The target was prefoldin subunit beta, from Archaea.

Target sequence: MDLNLTPYLQEKLKQAQTIQQQLESVISQRYQFDLKVKEISKTLEELGKLEEGSGVFKSVGSILIPVKDVNLLKKELEEEKETLEVRIRTLEKQQKMLEDKYKEIQEEFSKAYGKGQSG

Starting minibinder sequence: MSIRELRRQLRQAIRRLRRKERERAELLESGDYEDNVLQVAKLPGDISYIELQIILLIHMLAEERRRRAEGGGGEEEEEEA

In silico complex, binder last:
């Protein structure tokens, strides 16, 4: 009776590939949200430097619309930033969970490597 | 799958691993992270996945050698270094 680890390891390799694809998606989403957070942070910084009475315009599609209430714009940007930061923290938790699952698969292969070296 | 084919795939996987390691080393040397943020983040996973593939191929090669020894009745397989 032979115990053949090849099908088991083949299944684990497929799981590892799926996890890497999921990690790529999570990392890409974090990158995109981080870019938006940095953009909002820069906008808030520049709004904080404005002299009273300066004209502020926002881009809506391909047109510029004057901003009537700069303080409301700041509040809206701060809320958007906070929402993105929550999403980033959620993705960080997902990334850690996926990394832990991948580590478990690496440990399975490490055990099999020790057996393969004996031949 | 034959011992010859498994050894070919193993050599190819090792070549892929070395290419990815060179790619990582070049990115670290150049510090060109801004153009390649996603690639920099992806490379460790790519390298690790190839390492798992190599371990699987080594296991499959050992299994096929054992299987042929049992079925071959004592004739030596080609021992390729």
């Amino acid at each position: 009776m032979d115990l053949n680890l090849t099908p088991y390891l083949q299944e684990k390799l497929k799981q590892a590939q799926t996890i890497q694809q999921q990690l790529e998606s999570v990392i890409s989403q974090r990158y995109q949200f981080d870019l938006k957070v940095k953009e909002i942070s820069k906008t808030l910084e520049e709004l904080g430097k404005l002299e009273e009475g300066s004209g502020v315009f926002k881009s809506v599609g391909s047109i510029l619309i004057p901003v009537k209430d700069v303080n409301l714009l700041k509040k809206e940007l701060e809320e958007e930033k906070e929402t993105l930061e929550v999403r980033i923290r959620t993705l960080e938790k997902q990334q850690k969970m996926l990394e832990d699952k991948y580590k478990e698969i690496q440990e399975e292969f490490s055990k099999a490597y020790g057996k393969g070296q004996s031949g | 799958m034959s011992i010859r084919e498994l050894r070919r795939q193993l050599r190819q996987a090792i070549r892929r691993l070395r290419r990815k390691e060179r790619e990582r080393a070049e990115l670290l040397e150049s510090g060109d992270y801004e153009d390649n943020v996603l690639q920099v983040a992806k490379l460790p996973g790519d390298i690790s996945y190839i390492e798992l593939q190599i371990i699987l191929l080594i296991h499959m090669l050992a299994e096929e050698r054992r299987r042929r020894a049992e079925g071959g009745g004592g004739e030596e397989e080609e021992e390729e270094a």

All structures, and whether each substitution strengthened or weakened binding, were computed rather than measured.

## Mutant 1: L56F

The substitution L56F left predicted affinity about the same. Leu56, in the binder's second helix, had rested against target Leu9 and Gln10. Phenylalanine kept both partners and also reached target Thr6 and Leu13. Nearby, binder His59 gained a hydrogen bond to Thr6, while binder Met60 lost its contact with that residue. The site apparently had room for an aromatic ring, but the rearrangement brought no net benefit, and the starting design was kept.

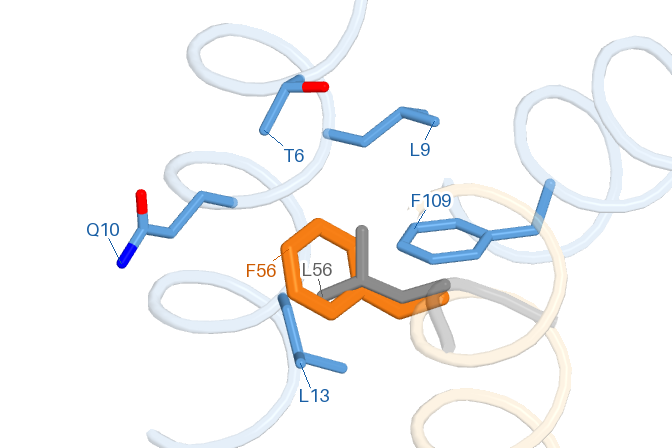
L56F is shown with the old side chain in gray, the new one in orange, and target Thr6, Leu9, Gln10, Leu13 and Phe109 in blue. Throughout, dashed lines are the polar contacts of just the one model drawn; the text goes by what most predictions agree on, which may be fewer bonds.

## Mutant 2: E70R

E70R was predicted to be harmless, though no help. Binder Glu70, further along the second helix, had sat close to the similarly charged target Asp2. Arginine removed that pairing but found no steady partner of its own, which suggested that any repulsion here mattered little. The substitution was not carried forward.

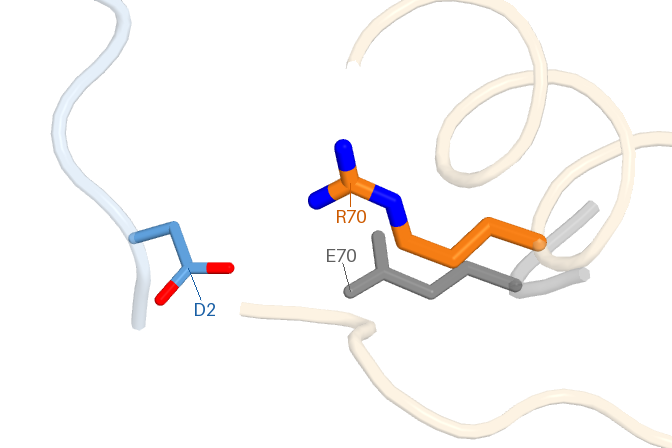
E70R is shown with target Asp2.

## Mutant 3: L56R and E63R

Combining L56R with E63R gave a large predicted loss. Binder Leu56 had lain against target Leu9 and Gln10, whereas binder Glu63 only grazed target Asn4 and Thr6. The mutant could not be placed reliably on the target, so its contacts were unknown. Putting a charge beside the nonpolar Leu9 was a plausible cause, but the charge reversal at 63 could also have contributed. Both were dropped.

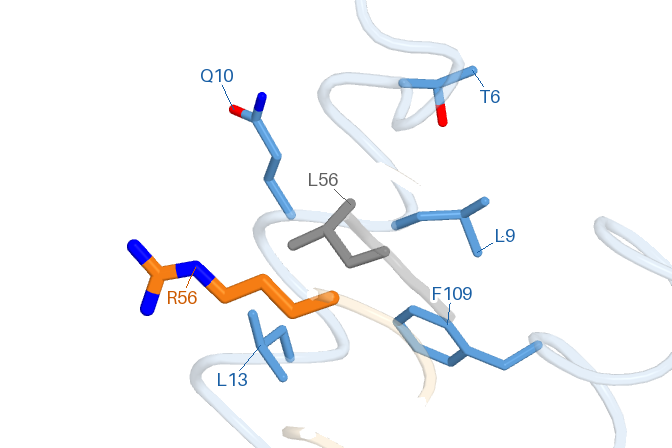
L56R is shown among target Thr6, Leu9, Gln10, Leu13 and Phe109.

## Mutant 4: H59T and R66E

With H59T and R66E, predicted affinity decreased sharply. Binder His59 had touched target Leu5, Thr6 and Leu9, and binder Arg66 had formed a salt bridge with target Asp2. No dependable binding mode emerged for the mutant. Threonine may have fitted poorly, being short and branched next to the backbone (beta-branched), while glutamate would have turned an attraction to Asp2 into a repulsion. The two effects could not be separated, and the starting design stood.

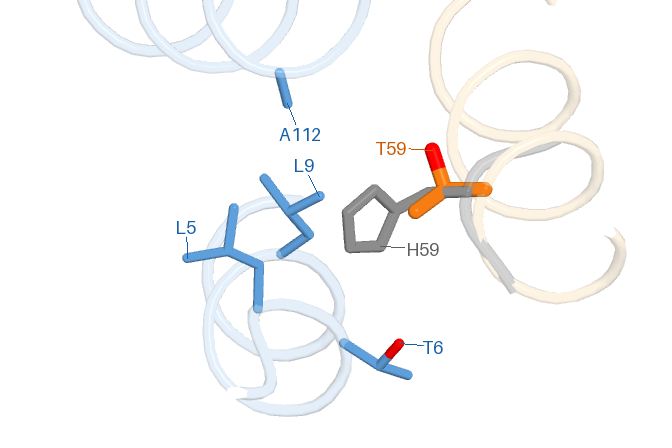
H59T is laid onto the earlier design's pose, beside target Leu5, Thr6, Leu9 and Ala112.

## Mutant 5: L52I and M60Y

The mutant carrying L52I and M60Y was expected to be a much weaker binder. Binder Leu52 had occupied the middle of the interface, among target Leu13, Tyr102, Gln106 and Phe109, while binder Met60 met target Thr6. The new complex was too uncertain to interpret. Isoleucine's different branching may have spoiled a close fit, or the rigid tyrosine ring may have crowded a space that suited flexible methionine. Neither was kept.

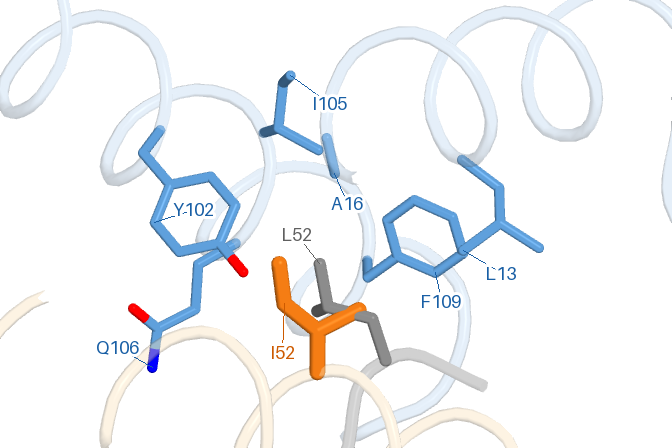
L52I is shown with target Leu13, Ala16, Tyr102, Ile105, Gln106 and Phe109.

## Mutant 6: L56I

On its own, L56I was predicted to be very harmful. The binder's leucine had contacted target Leu9 and Gln10, but with isoleucine there was no trustworthy placement at all. Because the two residues are nonpolar isomers, and the larger phenylalanine had been tolerated, shape was a likelier cause than size. Isoleucine is beta-branched, which restricts its orientations in a helix, whereas leucine and phenylalanine branch one carbon further out. Leu56 stayed.

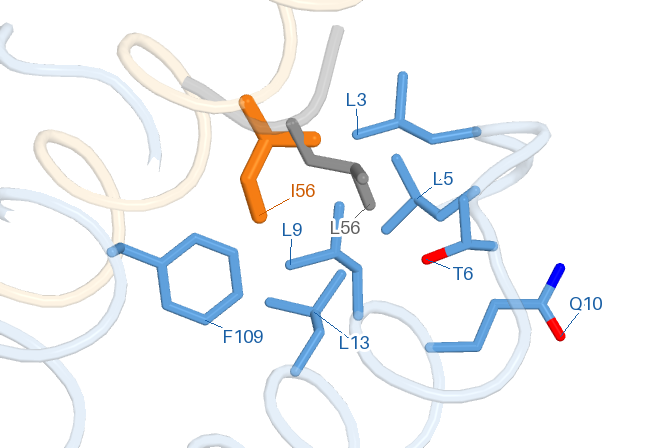
L56I is shown with target residues including Thr6, Leu9, Gln10, Leu13 and Phe109.

## Mutant 7: L56D and E63T

L56D together with E63T brought a steep decrease in predicted affinity. The mutant's position on the target was unresolved, leaving only the old contacts as a guide. A short, charged aspartate probably could not replace binder Leu56 against target Leu9 and Gln10. Binder Glu63 had made little contact, but threonine, like aspartate, is a poor helix former and may have added to the damage. The pair was discarded.

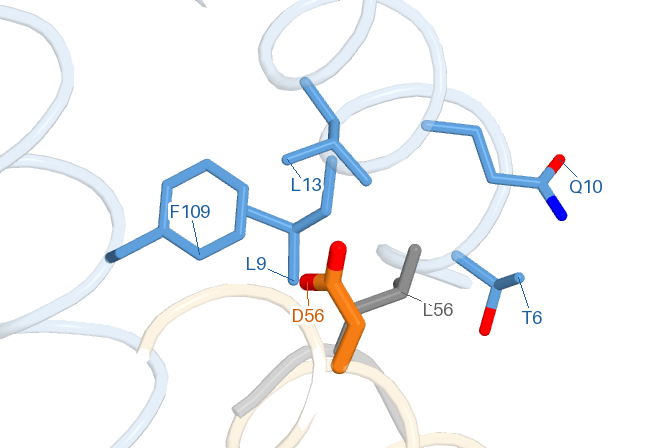
L56D is laid onto the earlier design's pose, with target Thr6, Leu9, Gln10, Leu13 and Phe109.

## Mutant 8: H59L

H59L produced a predicted gain. Binder His59 had leaned on target Leu5, Thr6 and Leu9, near the start of that chain, whereas leucine settled against Ala112 in the target's C-terminal helix. A nonpolar side chain probably suited alanine's methyl group, and leucine's strong preference for helices may also have helped. This mutant became the best design so far.

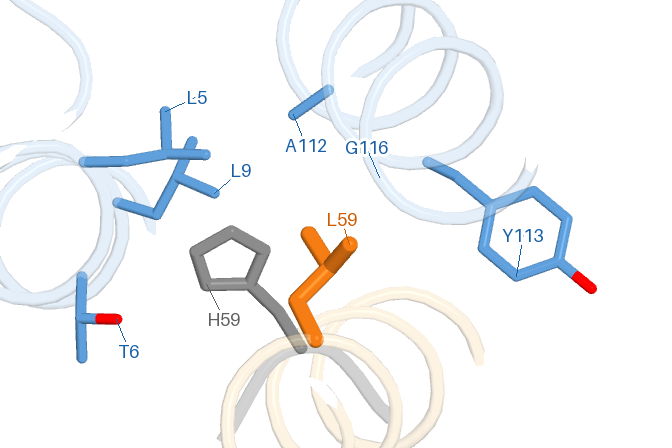
H59L is shown with target Leu5, Thr6, Leu9, Ala112, Tyr113 and Gly116.

## Mutant 9: D46A and Q53K

When D46A and Q53K were added to the H59L design, predicted affinity increased. Binder Asp46 had no steady contact in that design, and alanine only brushed target Gln20. Lysine at 53 lay against target Leu13, as glutamine had. Elsewhere, binder Leu38 picked up target Ile27, and binder Leu52 lost touch with Leu13.

These shifts did not clearly explain the result. Alanine may have steadied the helix or usefully removed a negative charge that had been near target Glu24 in the starting design, and lysine's long hydrocarbon stem may have suited Leu13. Neither could be credited alone, and both joined H59L in the best design so far.

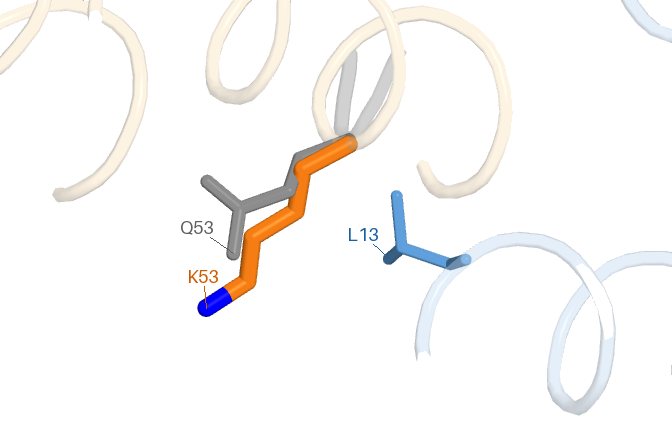
Q53K is shown beside target Leu13.

## Mutant 10: V37F and I58P

V37F paired with I58P was predicted to be harmful. At binder position 37, phenylalanine met target Tyr31 just as valine had. Proline at 58 gave up isoleucine's contact with target Tyr113, although binder Leu52 regained target Leu13. Proline lacks the backbone amide hydrogen that a helix relies on, making it the likelier culprit, but it was not tested alone. Both substitutions were left behind.

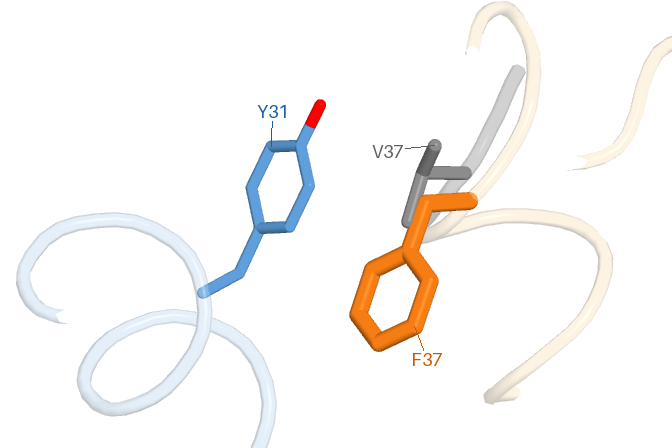
V37F is shown beside target Tyr31.

## Mutant 11: K53R and I55F

K53R and I55F together led to a large predicted loss. Binder Lys53 had rested on target Leu13, and binder Ile55 against the rings of target Phe109 and Tyr113. The mutant yielded no credible bound arrangement. Another ring may have been too bulky for that aromatic patch, or arginine's broad charged tip may have sat badly near Leu13. The best design so far was unchanged.

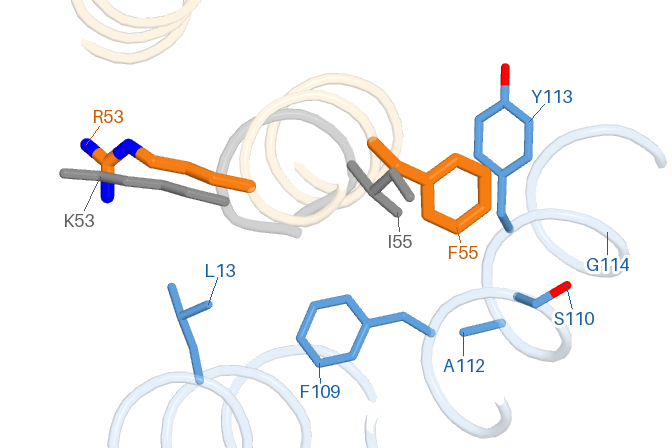
I55F and K53R are laid onto the earlier design's pose, with target residues including Leu13, Phe109 and Tyr113.

## Mutant 12: Y49H and L59I

With Y49H and L59I, the design was expected to be a far weaker binder. Binder Tyr49 had covered target Leu13, Ala16 and Gln17 and shared a backbone hydrogen bond with target Tyr102, while binder Leu59 touched target Ala112. The new contacts could not be established. The smaller, more polar histidine may have covered its patch poorly, and isoleucine introduced beta-branching at 59, as threonine had in mutant 4. Neither explanation was isolated, and neither substitution was retained.

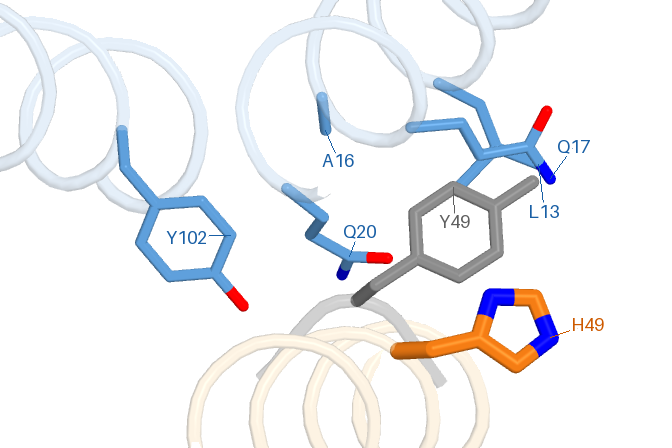
Y49H is shown with target Leu13, Ala16, Gln17, Gln20 and Tyr102.

## Mutant 13: S48R and L56M

S48R combined with L56M decreased predicted affinity greatly. Binder Ser48 had formed hydrogen bonds to target Tyr102 and Gln106. Arginine still lay against Tyr102 but made neither bond. Methionine at 56 preserved leucine's contacts with target Leu9 and Gln10 and added Leu13. The contacts therefore pointed to the loss of serine's small, well-placed hydroxyl, although a cost from methionine could not be excluded. The mutant was set aside.

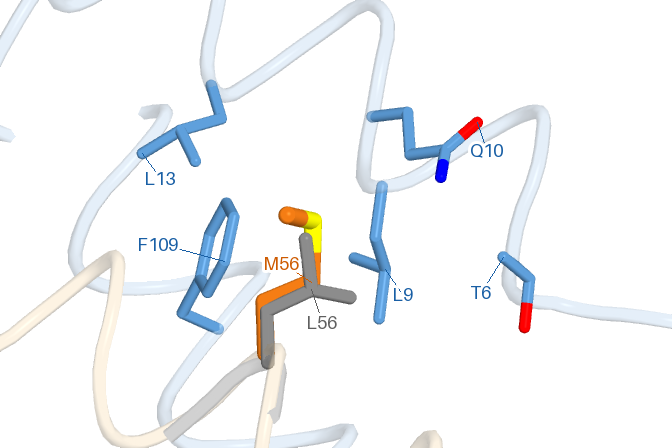
L56M is shown among target Thr6, Leu9, Gln10, Leu13 and Phe109.

## Mutant 14: E76D

E76D made no appreciable difference to predicted affinity. Position 76 lay in the binder's third helix, where neither glutamate nor aspartate held a lasting contact with the target. Shortening a side chain away from the interface while keeping its charge presumably changed little, and Glu76 remained.

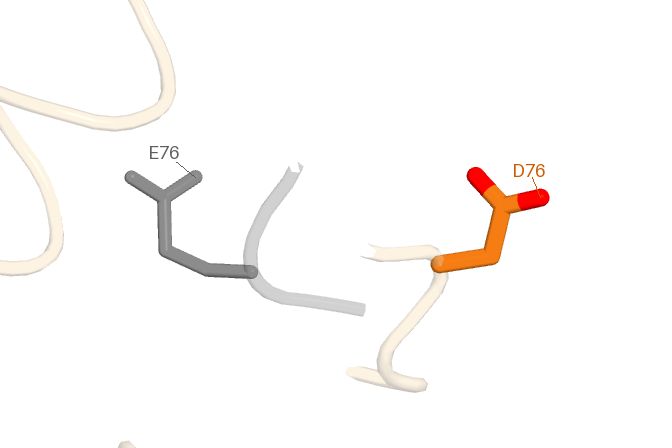
E76D is shown with the old binder laid onto the new pose and no target residue close enough to draw.

## Mutant 15: L38F

L38F resulted in a predicted loss. Binder Leu38, early in the second helix, had nestled against target Ile27 and Tyr31. Phenylalanine left both and touched target Ser28 instead. The larger, flat ring apparently did not fit where leucine had, and so traded hydrophobic partners for a small polar one. Leucine was kept.

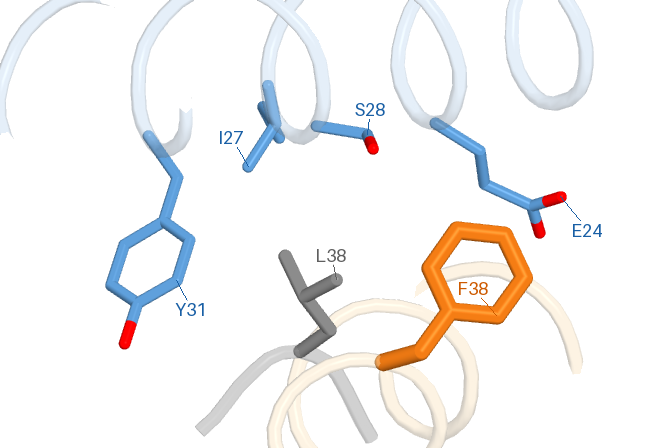
L38F is shown with target Glu24, Ile27, Ser28 and Tyr31.

## Mutant 16: I14R and Y49F

The combination of I14R and Y49F was predicted to be helpful. Position 14, in the binder's first helix, had no steady target contact before or after. At binder position 49, phenylalanine kept tyrosine's contacts with target Leu13, Ala16 and Gln17, along with the backbone hydrogen bond to target Tyr102.

The unchanged contacts did not account for the improvement. Removing the hydroxyl may have made the ring easier to bury, or arginine may have acted through the binder's own fold or charge. Both substitutions were carried forward.

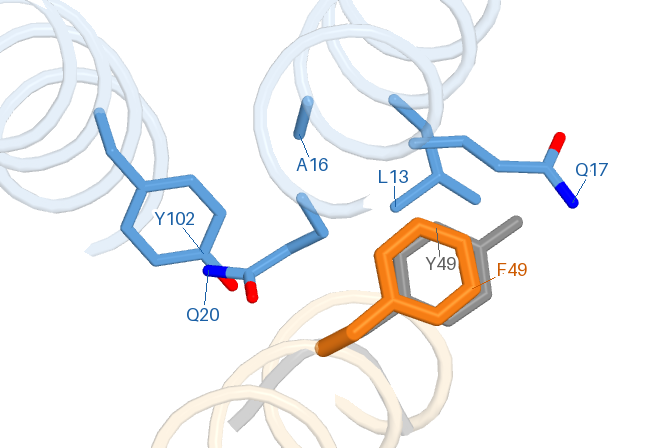
Y49F is shown with target Leu13, Ala16, Gln17, Gln20 and Tyr102.

## The best design and what the predictions favored

Mutant 16 was the best design overall, carrying I14R, D46A, Y49F, Q53K and H59L. It was expected to be a much stronger binder than the starting design, and its interface was modelled with confidence.

Final sequence: MSIRELRRQLRQARRRLRRKERERAELLESGDYEDNVLQVAKLPGAISFIELKIILLILMLAEERRRRAEGGGGEEEEEEA

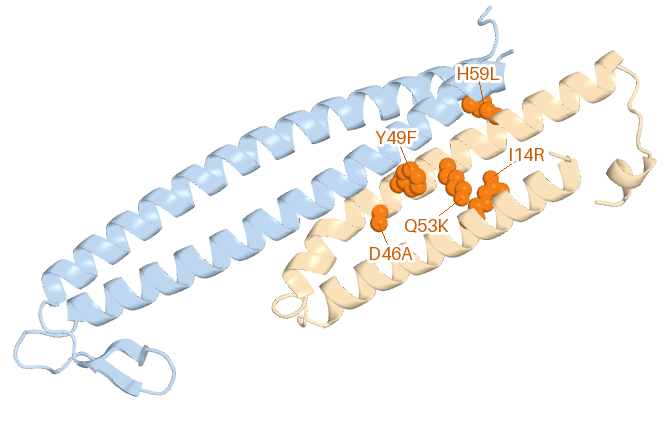
The whole final complex is shown with the target in pale blue, the binder in pale orange, and the side chains that differ from the start as orange spheres.

The predictions favored a largely nonpolar face on the binder's second helix, lying across the target's N-terminal and C-terminal helices. Binder Phe49, Lys53 and Leu56 gathered around target Leu13, while binder Leu52, Ile55, Ile58 and Leu59 lined the surface formed by target Tyr102, Gln106, Phe109, Ala112 and Tyr113. At one end, binder Val37 and Leu38 met target Tyr31, and at the other, binder Met60 met target Thr6. Hydrogen bonds linked binder Ser48 to target Tyr102 and Gln106, binder Lys42 to target Ser28, and binder Glu63 to target Thr6.

The clearest preferences came from single substitutions in the binder: leucine over histidine at 59, leucine over phenylalanine at 38, and leucine or phenylalanine over isoleucine at 56. Paired substitutions more tentatively favored alanine at 46, a small hydrogen-bonding side chain at 48, a nonpolar ring at 49 and lysine at 53. With the same caution, they argued against charge at 56, beta-branching at 52 or 59, extra bulk at 55 and proline within the binding helix. Along this face, the predictions favored nonpolar side chains of the particular shape each site could hold, and added size or extra contacts alone did not ensure a predicted gain.